Nanobody design against a Spirochaetia DUF3788 domain-containing protein

The target, a DUF3788 domain-containing protein from Spirochaetia (possibly one domain of it): MQWHEAFGEKHQPSWQDIRTYVGKGVVLWDELNSYLSTLCGKEGDLSYSSCAAQPGWNVKYRKGGKSLCTLYPMQEFFITLVVIGIKEESSVFHLIAEGALNEYVIGLFTHARPMAIGRWLMIEVRDGTILRDVQTLVALRLQAGGR

The starting nanobody, numbered sequentially along its chain: QVQLQESGGGLVMTGGSLRLSCAVSGRTLEPLSMAWFRQAPGKEREFVSGMRLIDGKTYSADSVKDRFTISRDKTKNTVYLQMNSLKPEDTAVYYCAASLVYLGPPIRREESYSYWGQGTQVTVSS

This is the structural model for those sequences.
């Protein structure tokens, strides 16, 4: 059953319902949410999306009026959306040149079209090495937003 | 491109204190993780203490966690290791290490760090 079919707009899931659906991805899910809530000083906001591309309840993290990322529960894993804007772009190129990012994440960045607000990276988080890249990219967004 | 320079080593009596410094320079991108490692004669290099620079969270090996404190001076681009209640078994070359990426549990692993200083000798006499 897809996520948005299990929990419609009028049936908000609990945090445990999300963890149950994410299944074997739960250790990485808990680790990322702990990291993000520490950075933001609060838990993520549950929000329902009717967008056909990614419908259902997602978890949003914002700091200082800036979106850091959005988490999409999936069956046995999750997706993290990170937007890489003009302020973060040169830092990502530097990480690539240093060999510091996984090829999967490099591919997402390289093939993403630069939009007005940046590149939209829909990162499938299935292991700890990809989780580390997500945490790095979020840190870059936070640093670029902080003066 | 990250360059690390340790200082502050030397000879100290058992029970004494030292503060090691690691100056960070030559960078186009700030490190996200930094750590201290040490290597005693005839032994493998081992983790001492580490810090995630974005959130300031620190980690220490069990053998030193109540005696050594890692800290950072954001204005000077310098990371410190305050070493108190020193013992002869703390005698080693101490290395500063840096990574451009966020490190979770691998913050304790030397393989996670791409940049290393040349090391500073700490000798604790009885």
């Amino acid at each position: 059953m897809q996520w948005h079919e299990a929990f419609g707009e009028k049936h908000q899931p609990s945090w445990q319902d999300i963890r149950t659906y994410v299944g074997k991805g739960v250790v990485l899910w808990d680790e990322l949410n702990s990291y993000l809530s520490t950075l933001c000083g609060k838990e993520g906001d549950l929000s329902y999306s009717s967008c056909a591309a990614q419908p259902g309840w997602n978890v949003k993290y914002r700091k200082g009026g800036k979106s850091l990322c959005t988490l999409y529960p999936m069956q046995e894993f999750f997706i993290t959306l990170v937007v890489i804007g003009i302020k973060e772009e040169s830092s990502v190129f530097h990480l690539i040149a240093e060999g510091a990012l996984n090829e999967y994440v490099i591919g997402l960045f390289t093939h993403a079209r630069p939009m007005a607000i940046g590149r939209w990276l829909m990162i499938e988080v299935r292991d700890g090495t990809i989780l580390r890249d997500v945490q790095t990219l979020v840190a870059l967004r936070l640093q670029a937003g902080g003066r | 491109q990250v360059q690390l320079q340790e200082s502050g080593g030397g000879l100290v009596m058992t029970g004494g204190s030292l503060r090691l410094s690691c100056a960070v320079s030559g960078r186009t991108l700030e490190p996200l993780s930094m750590a201290w490692f040490r290597q005693a004669p005839g032994k493998e290099r081992e983790f001492v203490s580490g810090m995630r620079l974005i959130d300031g969270k620190t980690y220490s090996a069990d053998s030193v966690k109540d005696r050594f404190t890692i800290s950072r001076d954001k204005t000077k681009n310098t990371v410190y290791l305050q070493m108190n209640s020193l013992k002869p078994e703390d005698t080693a070359v101490y290395y500063c290490a840096a990574s451009l990426v966020y490190l979770g549990p691998p913050i304790r692993r030397e393989e996670s760090y791409s940049y290393w200083g040349q090391g500073t000798q700490v000798t604790v006499s009885s």

All structures and outcomes here are computed predictions, with no experimental confirmation.

Would replacing tyrosine 102 with leucine, in CDR3, make the starting binder better?

Prediction: Probably not; it looks worse. The binder's Tyr102 rests against the target's Tyr35 and Gln135, and its backbone hydrogen-bonds to Thr136. With leucine, the binder cannot be placed reliably. Leucine keeps the hydrophobic character but lacks the flat ring and hydroxyl, so hydrophobicity alone seems insufficient here. The starting design remains the running best.

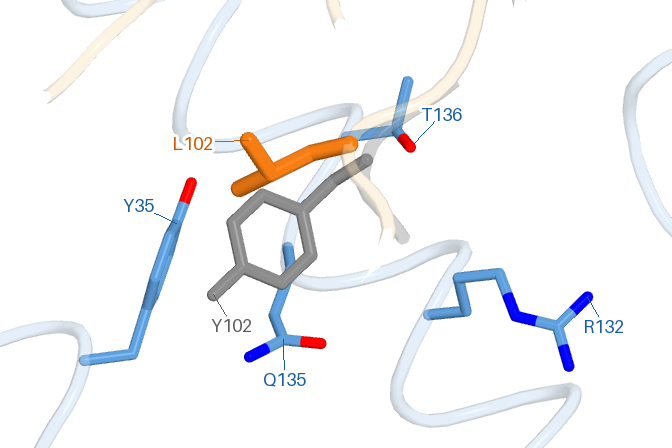
Tyrosine 102 to leucine, overlaid on the earlier pose near target Tyr35, Gln135 and Thr136, with the old side chain gray, the new one orange and target residues blue. Throughout, dashed lines are the polar contacts of just the one model drawn; the discussion ignores those that don't recur across predictions.

Is the design with leucine 32 to arginine and tyrosine 102 to lysine an improvement or a regression over the running best?

Prediction: A large regression. The binder's Leu32, in CDR1, lies against the target's helical Thr136 and Ala139. Both replacements put long, positively charged side chains where uncharged ones were packed, and no dependable binding arrangement emerges. Burying charge may be costly, though the effects of the two changes cannot be separated.

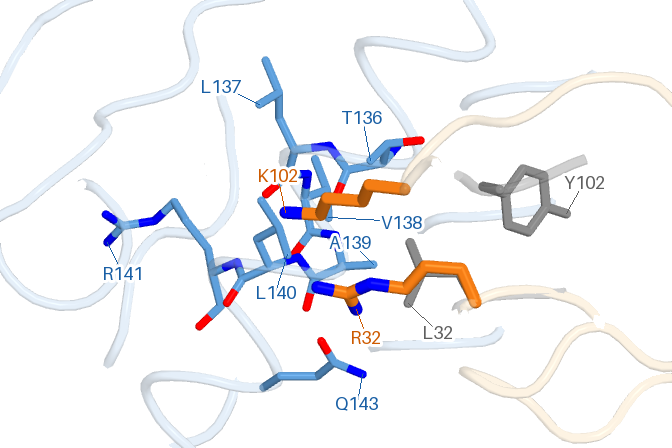
Leucine 32 to arginine and tyrosine 102 to lysine, overlaid on the earlier pose near target Thr136, Ala139, Leu140 and Gln143.

Is valine 101 to glutamine, together with tyrosine 102 to asparagine, expected to be affinity-enhancing or affinity-reducing?

Prediction: Expected to be strongly reducing. The binder's Val101 sits against target Thr136, beside the patch that Tyr102 covers. With amides at both CDR3 positions, the binder's placement becomes uncertain. The pair gives up nonpolar surface and the aromatic ring, a plausible cause that cannot be pinned on either replacement alone.

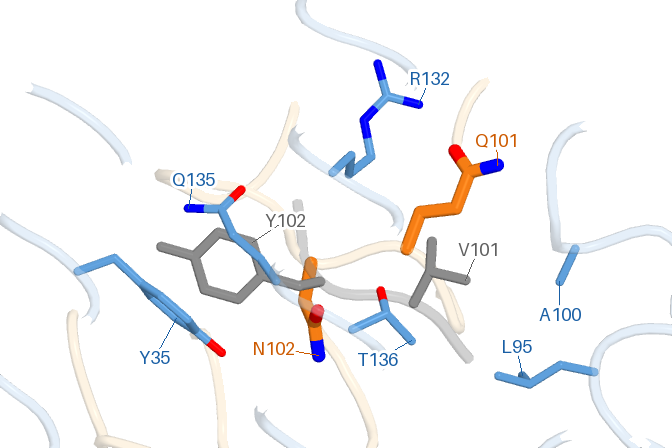
Valine 101 to glutamine and tyrosine 102 to asparagine, overlaid on the earlier pose near target Tyr35, Leu95, Gln135 and Thr136.

Claim: leucine 29 to isoleucine plus leucine 32 to glutamate gives a better predicted binder than the running best. Agree or disagree?

Prediction: Disagree; it is expected to bind worse. In CDR1, the binder's Leu29 meets target Ser91, while Leu32 covers Thr136 and Ala139. The new design has no reliable position on the target. Isoleucine branches closer to the backbone, and glutamate brings a charge to an uncharged patch; either could disturb the fit.

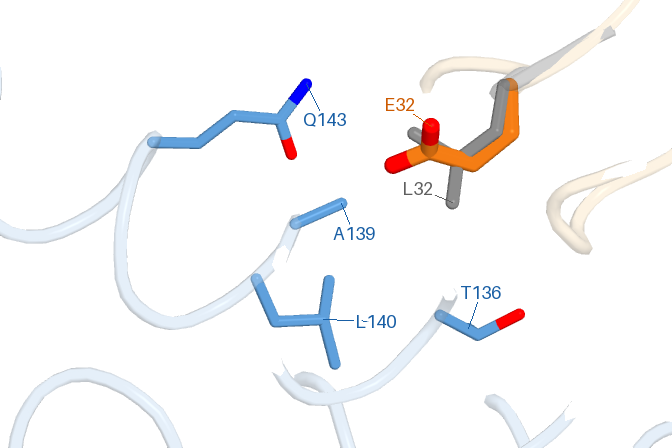
Leucine 32 to glutamate, overlaid on the earlier pose near target Thr136, Ala139, Leu140 and Gln143.

How should the design with valine 101 to leucine be ranked against the running best?

Prediction: Below it. The binder's Val101 packs against target Thr136, but with leucine the complex is too uncertain to show new contacts. Extra hydrophobic bulk apparently does not help by itself at a position near the target's charged Arg132 and Asp133. The starting design is still the running best.

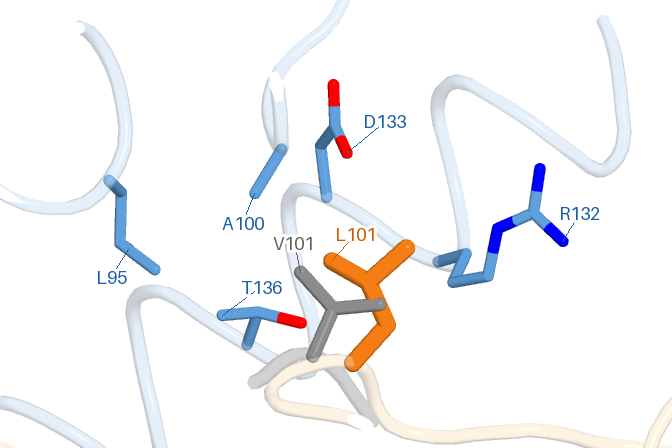
Valine 101 to leucine, with target Leu95, Ala100, Arg132, Asp133 and Thr136.

Would threonine 28 to histidine, together with valine 101 to arginine, make the binder better?

Prediction: Probably, yes. In CDR1, the binder's Thr28 has no lasting contact, and His28 only grazes target Arg147. Arg101 exchanges valine's contact with Thr136 for packing against Ala100, in a target loop. Arginine's long, flexible chain may suit this spot by packing while leaving its charged tip free for polar partners, but neither replacement is isolated. Both are carried into the new running best.

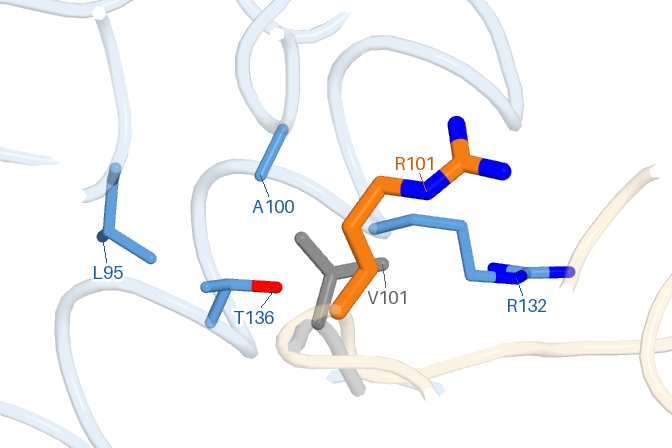
Valine 101 to arginine, with target Leu95, Ala100, Arg132 and Thr136.

Is the design with leucine 29 to phenylalanine and glutamate 30 to aspartate an improvement or a regression over the running best?

Prediction: A large regression. The binder's Leu29 now nestles against the target's helical Ser91, His94 and Leu95, while Glu30 just brushes Gln143. After the replacements, the binder has no trustworthy placement. A rigid phenyl ring may fit poorly in the space leucine fills, although the shorter acid at position 30 could also contribute.

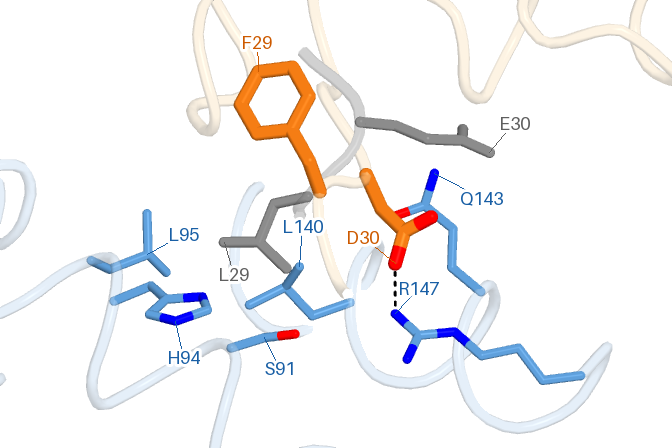
Leucine 29 to phenylalanine and glutamate 30 to aspartate, with target Ser91, His94, Leu95 and Gln143.

Is arginine 52 to glutamine, in CDR2, expected to be affinity-enhancing or affinity-reducing?

Prediction: Expected to be strongly enhancing. Neither side chain at binder position 52 holds a contact with the target, so contacts do not explain the gain. Removing a large, charged group might help CDR2 position the nearby Ile54, but that is conjecture. Gln52 joins His28 and Arg101 in the running best.

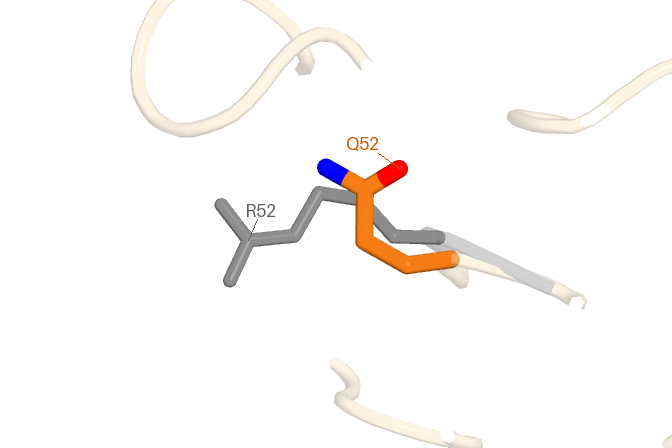
Arginine 52 to glutamine, with no target residue close enough to be drawn.

Claim: arginine 101 to glutamine plus tyrosine 102 to lysine gives a better predicted binder than the running best. Agree or disagree?

Prediction: Disagree; it is expected to bind far worse. The binder gives up the arginine that meets target Ala100 and the ring that covers Tyr35 and Gln135, and its placement is again unreliable. This fits the earlier losses whenever Tyr102 is replaced, though Gln101 may share the blame.

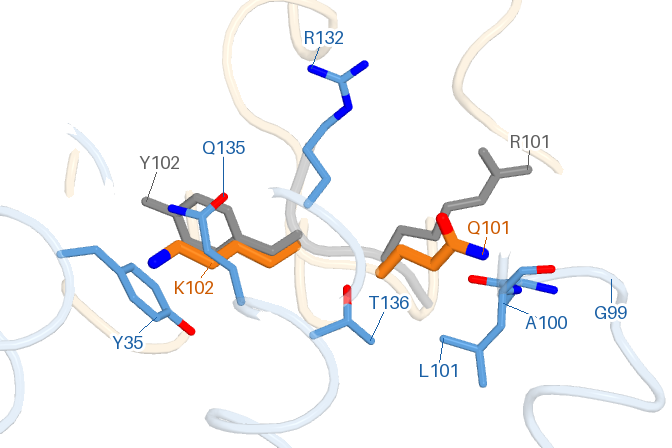
Arginine 101 to glutamine and tyrosine 102 to lysine, overlaid on the earlier pose near target Tyr35, Ala100, Gln135 and Thr136.

How should the design with leucine 32 to methionine and glycine 104 to aspartate be ranked against the running best?

Prediction: Far below it. The binder's Met32 keeps leucine's contacts with target Thr136 and Ala139 and extends to Leu140. In CDR3, Gly104 only skims target Arg132, whereas Asp104 hydrogen-bonds to it through its own backbone. These added contacts do not explain the loss. The loop may need glycine's flexibility, or methionine may fit less well than it appears to.

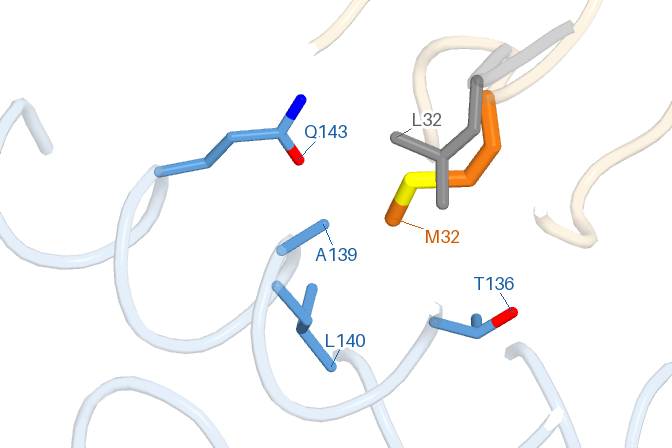
Leucine 32 to methionine, with target Thr136, Ala139, Leu140 and Gln143.

Would histidine 28 to threonine, together with glutamate 30 to isoleucine, make the binder better?

Prediction: Probably not; it looks unchanged. The binder's His28 now leans on target His94, and threonine does the same. Ile30, like Glu30, scarcely reaches Gln143. Elsewhere, Arg101 gains a hydrogen bond to the backbone of target Ala100. Both CDR1 positions seem tolerant, unless their effects cancel, which hints that Arg101 mattered more than His28 in their joint gain. The running best keeps His28 and Glu30.

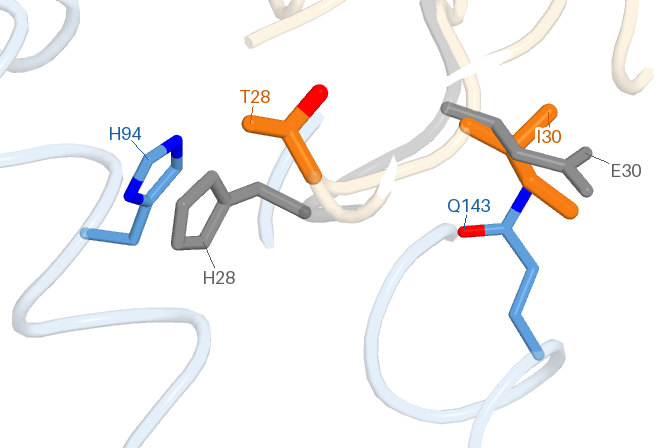
Histidine 28 to threonine and glutamate 30 to isoleucine, with target His94 and Gln143.

Is the design with isoleucine 54 to leucine an improvement or a regression over the running best?

Prediction: Neither; it performs on par. In CDR2, the binder's Ile54 fills a largely hydrophobic patch formed by target Tyr35, Leu39, Ala139, Leu142 and Gln143. Leucine keeps only the contact with Ala139, while Arg101 again hydrogen-bonds to the Ala100 backbone. That bond may offset the lost packing, or a similar aliphatic side chain may simply suffice. Ile54 stays.

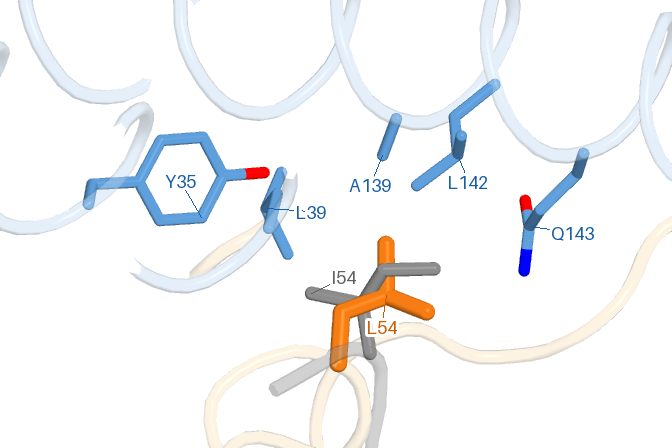
Isoleucine 54 to leucine, with target Tyr35, Leu39, Ala139, Leu142 and Gln143.

Is leucine 100 to serine, together with tyrosine 102 to tryptophan, expected to be affinity-enhancing or affinity-reducing?

Prediction: Expected to be strongly reducing. In CDR3, the binder's Leu100 lies against target Leu95 and Glu98; serine trades this packing for a hydrogen bond to Glu98, which the binder's Tyr115 now packs against. Trp102 preserves tyrosine's contacts and adds packing on Thr136. Uncovering the hydrophobic Leu95 is a plausible cost, but the larger ring cannot be cleared of blame.

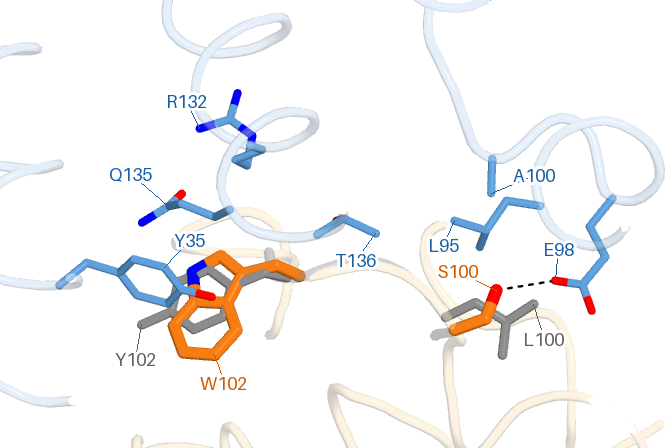
Leucine 100 to serine and tyrosine 102 to tryptophan, with target Tyr35, Leu95, Glu98, Gln135 and Thr136.

Claim: leucine 32 to tyrosine gives a better predicted binder than the running best. Agree or disagree?

Prediction: Disagree; it is expected to bind far worse. The binder's Tyr32 retains the contacts with target Thr136 and Ala139, spreads onto Leu140 and Gln143, and hydrogen-bonds to the Leu140 backbone. The broader contact does not account for the decline. The bulky ring may prevent the surrounding loops from settling against this helix.

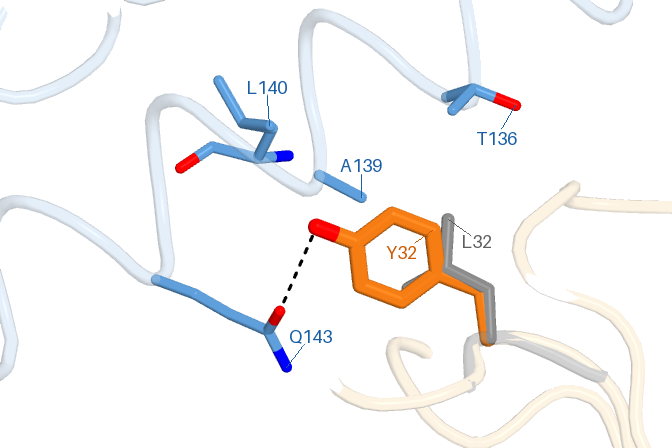
Leucine 32 to tyrosine, with target Thr136, Ala139, Leu140 and Gln143.

How should the design with leucine 32 to glutamine be ranked against the running best?

Prediction: Above it. The binder's Gln32 lets go of target Ala139 but still packs against Thr136 and now hydrogen-bonds to its backbone. A neutral amide seems to suit this spot, offering a hydrogen-bond donor without tyrosine's bulk or the charge of arginine or glutamate. Arg101 also bonds to the Ala100 backbone, though that bond appears in designs that bring no gain too. Gln32 is carried into the running best.

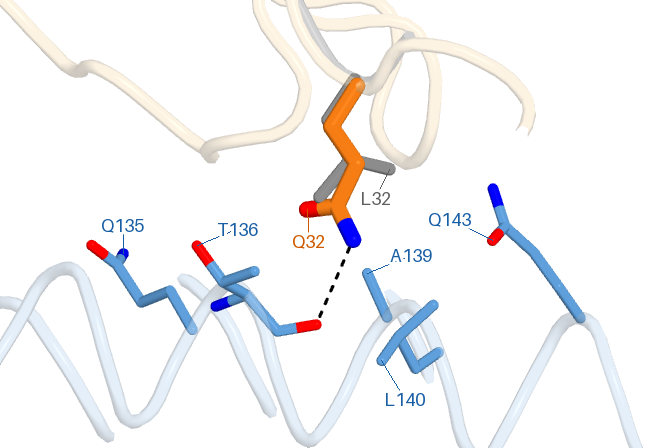
Leucine 32 to glutamine, with target Thr136, Ala139, Leu140 and Gln143.

Would glutamate 110 to proline, in CDR3, make the binder better?

Prediction: Probably not; it looks unchanged. Binder position 110 stays clear of the target with either residue. This part of the loop seems to tolerate both the loss of charge and proline's rigid backbone. The running best keeps Glu110.

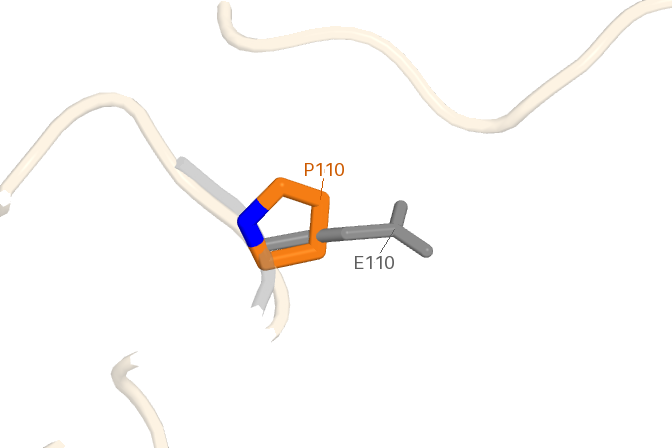
Glutamate 110 to proline, with no target residue close enough to be drawn.

The best design overall carries threonine 28 to histidine, leucine 32 to glutamine, arginine 52 to glutamine and valine 101 to arginine. It has a confidently modelled interface and is predicted to bind far better than the start.

Its sequence: QVQLQESGGGLVMTGGSLRLSCAVSGRHLEPQSMAWFRQAPGKEREFVSGMQLIDGKTYSADSVKDRFTISRDKTKNTVYLQMNSLKPEDTAVYYCAASLRYLGPPIRREESYSYWGQGTQVTVSS

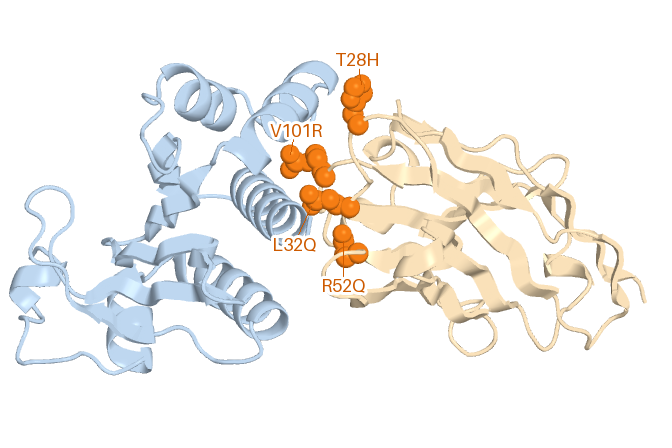
The whole final complex, with the target pale blue, the binder pale orange and the side chains that differ from the start as orange spheres.

What does this target want from a binder?

The predictions favor packing against its mostly helical face, supported by well-placed polar groups. The binder's Tyr102 covers target Tyr35 and Gln135 and bonds to Thr136 through its backbone; every design that replaces it fares worse. Leucines at binder positions 29 and 100 meet target Leu95 and are best kept, although each is changed only alongside another residue. Position 54 accepts isoleucine or leucine near target Ala139.

Among the polar positions, the predictions favor a neutral amide at 32, bonded to the target's Thr136 backbone, and glutamine over arginine at 52, for reasons the contacts leave open. They also lean toward arginine at 101, which in the final model packs against target Ala100, bonds to its backbone and forms a salt bridge with Asp133. The binder's Gln1 and Tyr115 hydrogen-bond to target Glu98, but their importance is untested. Positions 28, 30 and 110 appear more forgiving.

The predictions discourage tyrosine at 32 and leucine at 101. Less certainly, since these changes come in pairs, they discourage charge or methionine at 32, phenylalanine at 29, serine at 100 and aspartate at 104. Added contacts alone are a poor guide here, as several designs gain them and are still predicted to bind far worse.